Q: How does a binder grip a helical surface crowded with charges of both signs, with only small nonpolar patches among them? The target is a Sel1-repeat containing protein from Chondrus crispus, and the binder is a nanobody.

Target: MAKGNSGNATCYLAMTLRDGAEGVERNAVRAVELFEMDIKARKQSRSMVCLGNMMRDGADGVARDTDRAIQLYEMAVEEDNNAEAVA

Starting nanobody: QVQLQESGGGLVQAGDSLRLSCTTSGSTFSSYAMGWFRQAPGEEREFGASISRRGRTNYADSVKGRFTISRDNAKNTVYLQMNSLKAEDTAVYYCAAADLPITRRYEDADYWGQGTQVTVSS

A: It has to pair the charges it buries while covering the nonpolar patches. Every effect on binding described here comes from a calculation on computed structures, not from an experiment. Numbering runs sequentially along each chain, with no antibody scheme. Edited residues are always the nanobody's, and their contact partners the target's.

Q: In CDR3, P101 rests against target R68, Q71, L72 and M75, with a backbone hydrogen bond to R68. I102 grazes R68 and Q71, and D108 forms a salt bridge with R68. What does P101V+I102F+D108E do?

A: It is predicted to be very harmful, and the mutant has no reliable placement. Losing proline's rigid ring may unsettle the loop, though any of the edits could be responsible.

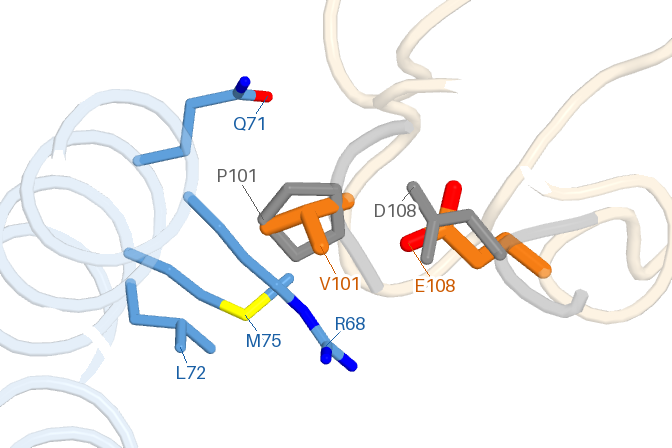
P101V and D108E beside target R68, Q71, L72 and M75, with old side chains gray, new ones orange and target residues blue. Each close-up shows one of several predicted models, with close polar atoms joined by dashes; only those that persist from model to model count as bonds in the text.

Q: N58 in CDR2 hydrogen-bonds to target D67 and Q71, while D99 in CDR3 leans on K40. What about N58S+D99S?

A: That is predicted to be harmless, but without a gain it is not kept. S58 retains the bond to D67, and S99 only brushes K40 and M75, so neither original side chain seems essential.

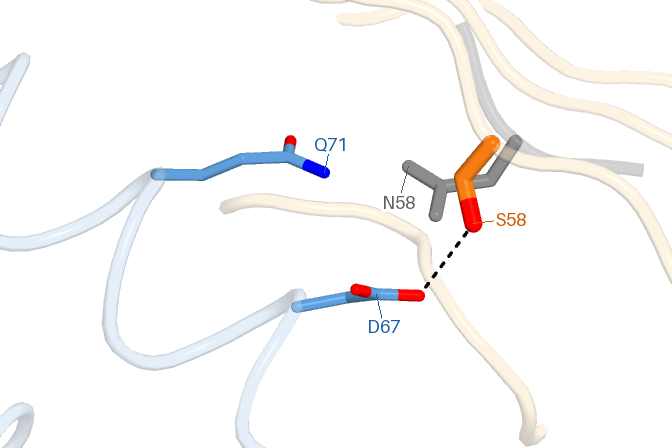
N58S with target D67 and Q71.

Q: In CDR2, S52 skims target Q71, and R56 lies along I70, Q71 and E74, pairing with the last. D110 in CDR3 pairs with K40. How does S52G+R56N+D110E fare?

A: The modelled interface deteriorates, and the new contacts are uncertain. Asparagine lacks arginine's reach and charge, making the E74 salt bridge a plausible casualty.

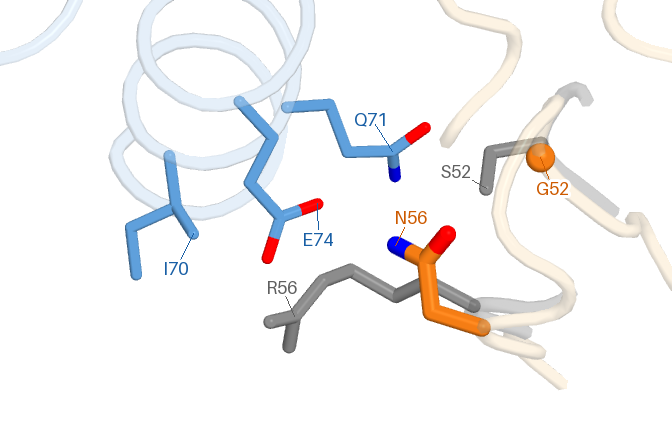
R56N and S52G near target I70, Q71 and E74.

Q: S52R+R53P changes that same serine and its neighbour R53, which forms a salt bridge with target E78. What happens?

A: It is expected to hurt badly. No dependable complex emerges; arginine may crowd position 52, or proline may distort CDR2.

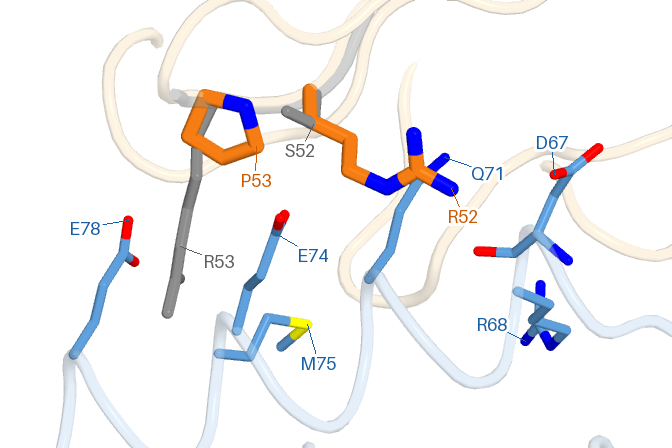
S52R and R53P overlaid on the earlier pose, near target Q71, E74, M75 and E78.

Q: L100 in CDR3 nestles against target E36, I39 and K40. What if N58F+L100A+D110R replaces it, along with the asparagine at D67 and Q71 and the aspartate at K40?

A: The modelled interface deteriorates sharply, leaving no trustworthy arrangement. Alanine probably covers too little of the helix, and arginine would face a positive lysine, but these effects cannot be separated.

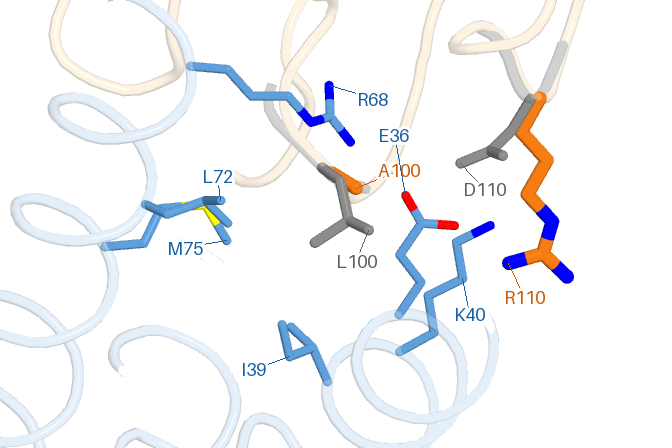
L100A and D110R overlaid on the earlier pose, near target E36, I39, K40 and R68.

Q: R104 in CDR3 only just reaches target D65. What comes of R56Y+R104I+D108E, which also alters the salt bridge partners of E74 and R68?

A: This mutant is predicted to be very harmful to binding, and its position is unresolved. One possible cause is that tyrosine offers bulk but no positive charge for E74.

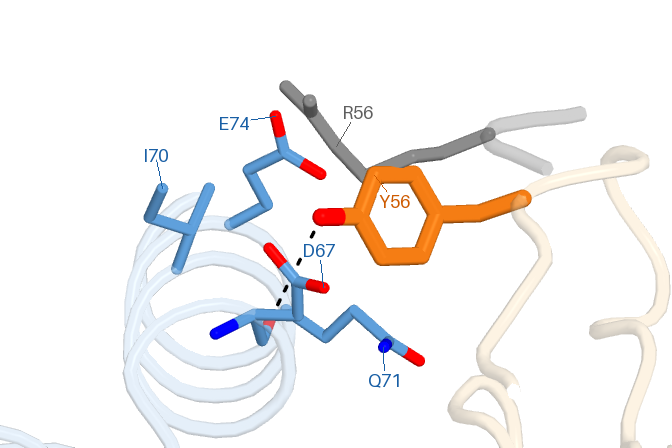
R56Y among target D67, I70, Q71 and E74.

Q: And R53G+R104L, replacing the arginines at target E78 and near D65?

A: It is expected to hurt a great deal. There are no reliable contacts to inspect, but glycine removes the side chain facing E78 and may loosen the loop.

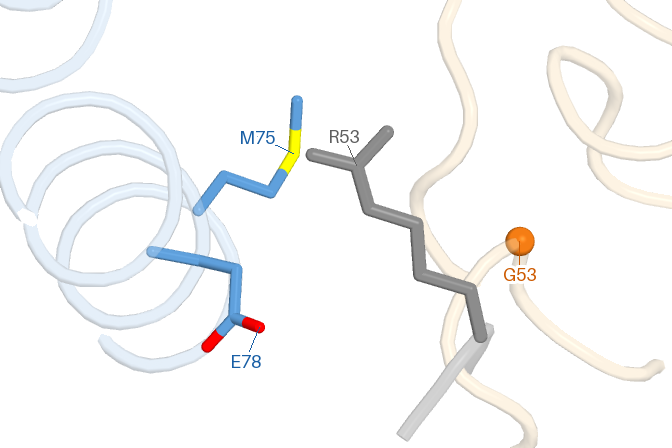
R53G with target M75 and E78.

Q: D99T+P101N changes the aspartate against target K40 and the proline against R68, Q71, L72 and M75. What is the prediction?

A: The modelled interface deteriorates severely, with no convincing fit. Polar asparagine may suit L72 and M75 poorly, and the earlier tolerance of serine at 99 casts more suspicion on P101N.

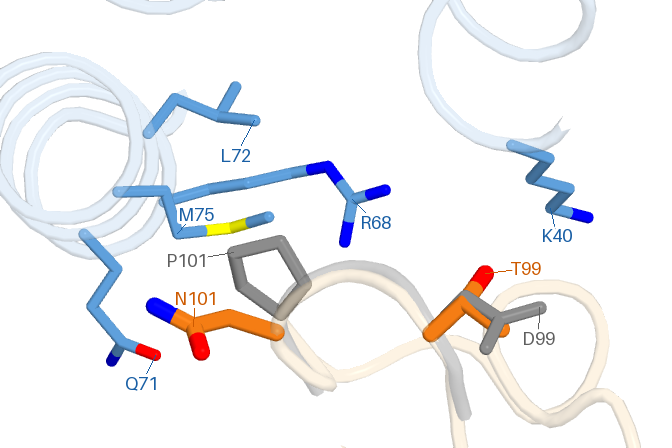
P101N and D99T overlaid on the earlier pose, near target K40, R68, Q71, L72 and M75.

Q: What about R53M+I102N+D110N, at the salt bridges to target E78 and K40 and the light contact with R68 and Q71?

A: Together these edits are predicted to be very harmful. The docking becomes uncertain, perhaps because two charge pairs disappear at once.

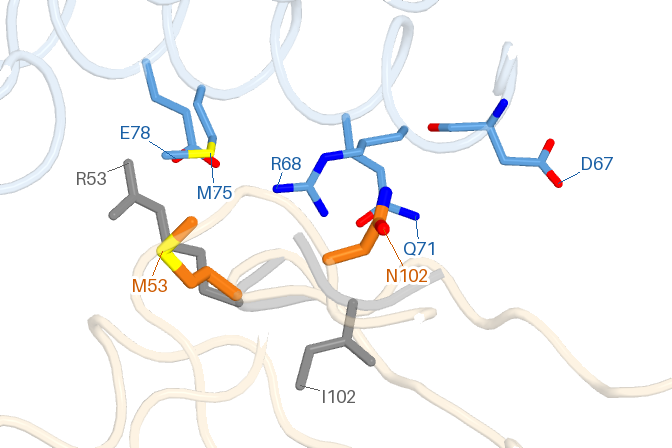
R53M and I102N overlaid on the earlier pose, near target R68, Q71, M75 and E78.

Q: R54 in CDR2 also pairs with target E78. How does R54T+D99V do, with D99 again starting against K40?

A: It is expected to make little difference, so the starting design stays. T54 hydrogen-bonds to E74, possibly offsetting the lost salt bridge, and V99 still rests on K40.

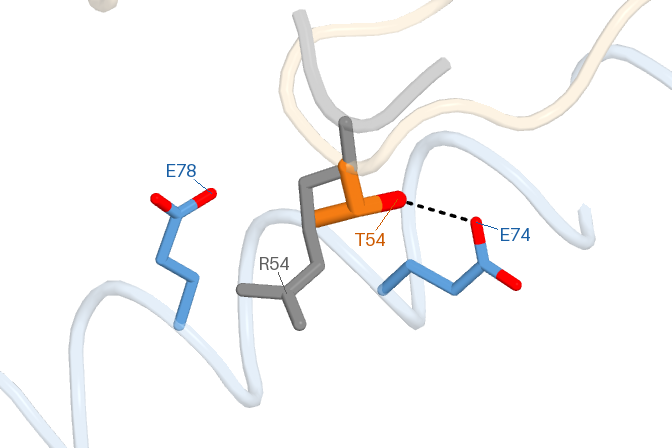
R54T with target E74 and E78.

Q: S52T+R56K+I102F changes two light contacts around target Q71, plus the arginine across I70, Q71 and E74. What follows?

A: The modelled interface deteriorates greatly, and no clear binding mode remains. Lysine keeps the charge, so arginine's shape may matter, although the added bulk at 52 or 102 could equally be responsible.

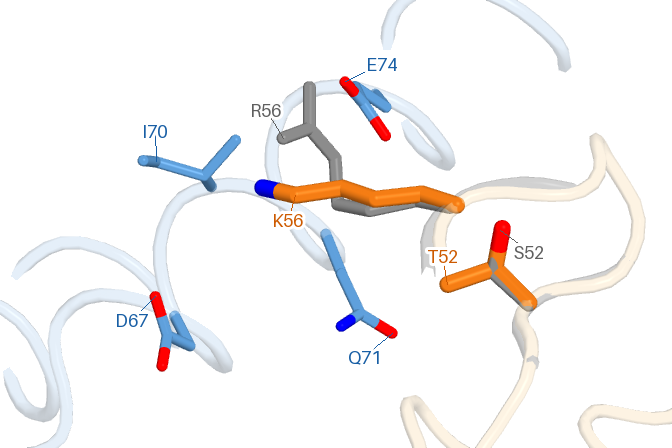
R56K and S52T overlaid on the earlier pose, near target D67, I70, Q71 and E74.

Q: T103 in CDR3 hydrogen-bonds to target D65 and sits against D67 and R68, the partner of binder D108. What does T103S+D108S do?

A: It is predicted to be highly harmful, with the geometry left in doubt. Removing threonine's methyl group and the aspartate's charge may take away too much support around R68.

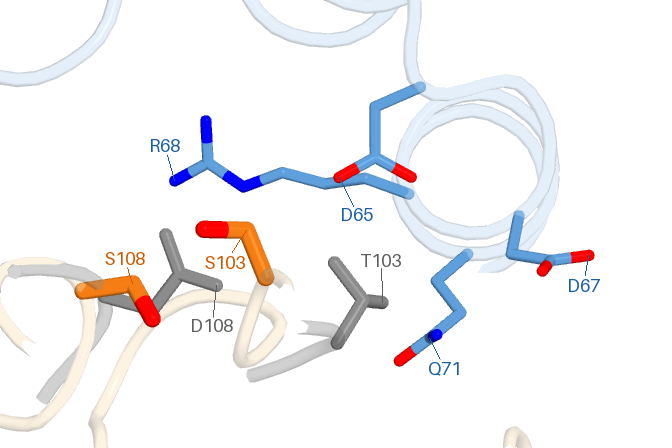
T103S and D108S beside target D65, D67, R68 and Q71.

Q: Neither S31 in CDR1 nor A98 in CDR3 touches the target consistently. What about S31K+A98G?

A: The pair is predicted to be harmless, though it is not carried forward. G98 makes no lasting contact, and K31 approaches the like charge of target K43, apparently at little net cost.

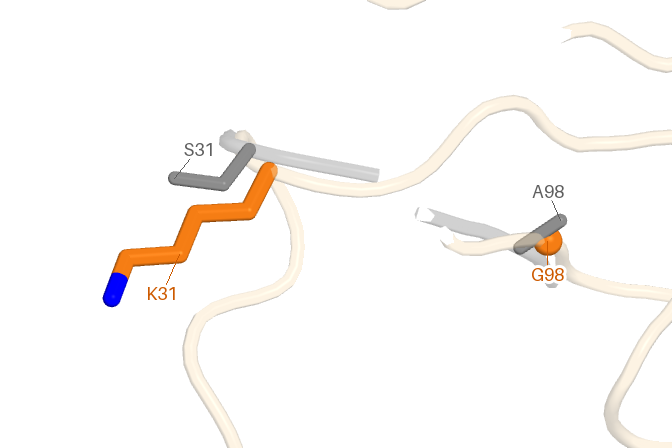
S31K and A98G, with no target residue close enough to draw.

Q: R56F+D99G replaces the arginine paired with target E74 and the aspartate against K40. How does it fare?

A: It is expected to hurt severely, and the mutant cannot be placed with confidence. Phenylalanine cannot form the salt bridge, and glycine may make CDR3 too flexible.

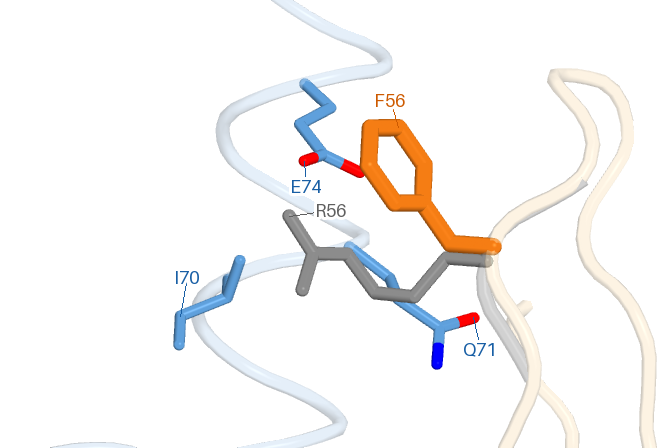
R56F with target I70, Q71 and E74.

Q: A33 in CDR1 has no stable contact, R53 pairs with target E78, and N58 bonds to D67 and Q71. What does A33T+R53F+N58L give?

A: The modelled interface improves greatly, making this the best design so far. F53 lies against E74, M75 and E78, L58 rests on D67, and T33 brushes Q71. The ring plausibly covers the methionine and the glutamates' carbon stems while binder R54 remains available for E78's charge. Still, no edit can take the credit alone.

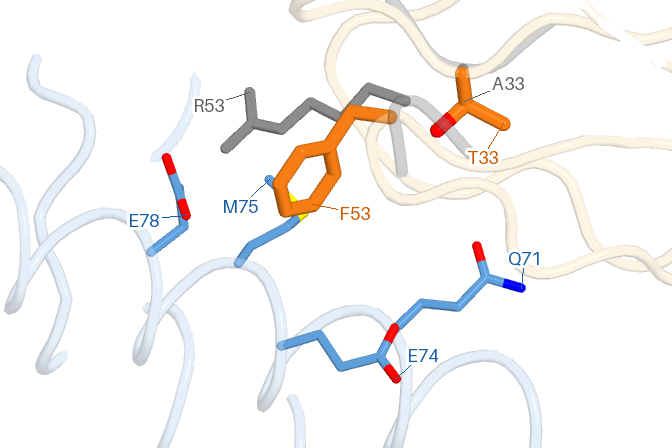
R53F and A33T near target Q71, E74, M75 and E78.

Q: In that design, R104 forms a salt bridge with target D65 and bonds to the backbone of R64. What of F53R+L58N+R104E, which also changes the ring against M75 and the leucine on D67?

A: It is predicted to be very harmful, with no credible placement. Undoing two of the edits just adopted probably sacrifices their packing, though R104E's share is unknown.

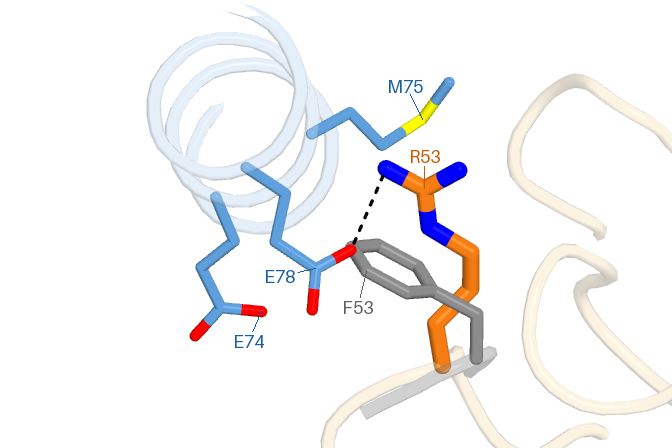
F53R with target E74, M75 and E78.

Q: Starting again from L58 on target D67 and D110 paired with K40, what does L58R+D110Y do?

A: The modelled interface deteriorates steeply, and its contacts cannot be trusted. Any attraction between arginine and D67 may be outweighed by crowding or by losing the K40 salt bridge.

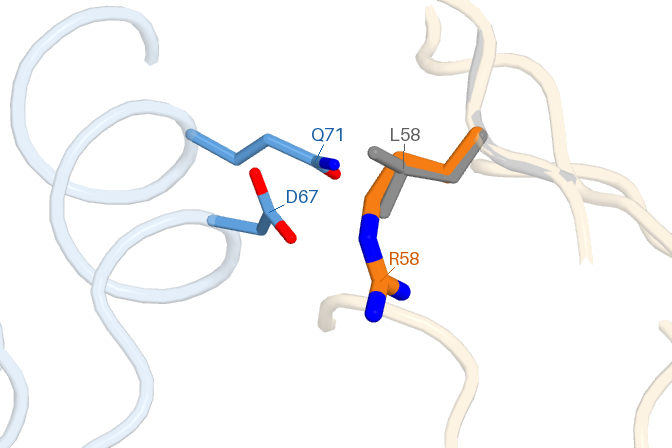
L58R overlaid on the earlier pose, near target D67 and Q71.

Q: R104 holds target D65 and the R64 backbone, while its neighbour R105 has no steady partner. What about R104E+R105E?

A: This is predicted to be helpful, and both edits join the best design so far. E104 has no lasting contact, but E105 meets A63. Binder Y106 now rests on target M55 and bonds to the A63 backbone, while binder T103 shifts its packing from D67 to D65. Target R68 loses its hydrogen bond with P101 and its salt bridge with D108. The gain may therefore come from the loop settling differently, since neither glutamate forms a salt bridge with the target.

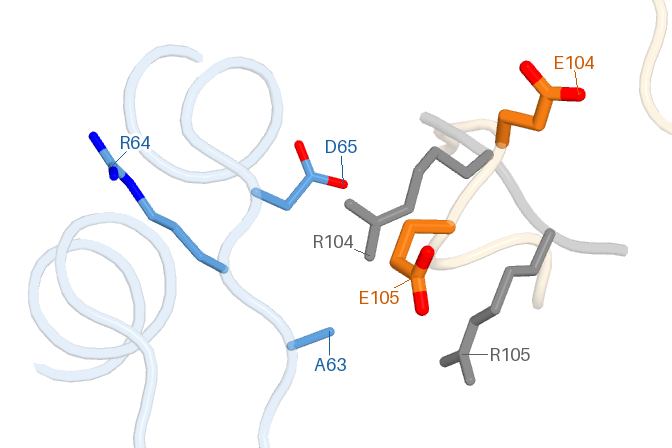
R104E and R105E beside target A63, R64 and D65.

Q: R56 now touches target Q71 and pairs with E74, and L100 still covers E36, I39 and K40. What does R56N+L100S do?

A: It is expected to hurt greatly, leaving no well-defined complex. Short polar side chains probably replace neither the charge pair nor the nonpolar cover.

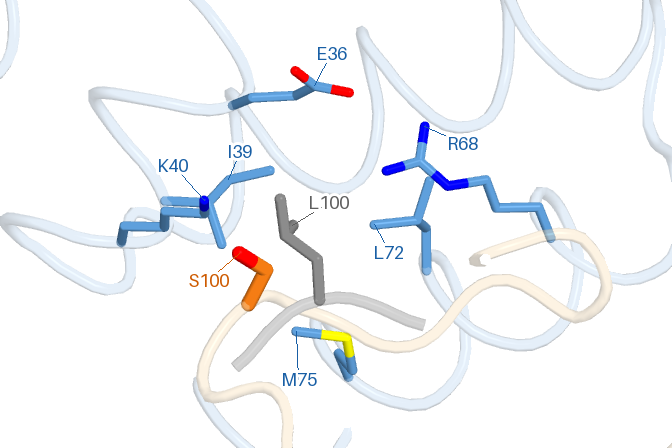
L100S with target E36, I39, K40, R68, L72 and M75.

Q: Which design comes out best overall?

A: The one carrying A33T+R53F+N58L+R104E+R105E. Its predicted binding is far better than the starting design's, with moderate confidence in the modelled interface.

Final nanobody: QVQLQESGGGLVQAGDSLRLSCTTSGSTFSSYTMGWFRQAPGEEREFGASISFRGRTLYADSVKGRFTISRDNAKNTVYLQMNSLKAEDTAVYYCAAADLPITEEYEDADYWGQGTQVTVSS

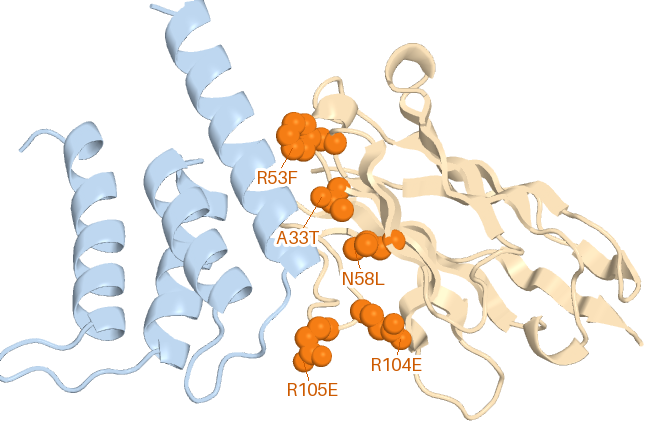
The final complex, with the target pale blue, the binder pale orange and side chains that differ from the start as orange spheres.

Q: What does this target want from a binder?

A: The predictions favor nonpolar packing bordered by matched charges. In CDR2, that means phenylalanine at 53 over target M75, leucine at 58 against D67, and arginines at 56 and 54 for E74 and E78. In CDR3, they favor leucine at 100 against I39, proline at 101 against L72 and M75, threonine at 103 bonding to D65, and aspartate at 110 for K40. Glutamates at 104 and 105 are favored as a pair, with binder Y106 reaching target M55 and A63.

Binder positions 54 and 99 appear to accept some substitution, although D99 pairs with target K43 in the final model. The predictions argue against replacing R56, P101 or D110, shrinking L100, or putting glycine or proline at 53. Each warning rests on mutants with several edits, so the role of any single position remains an inference.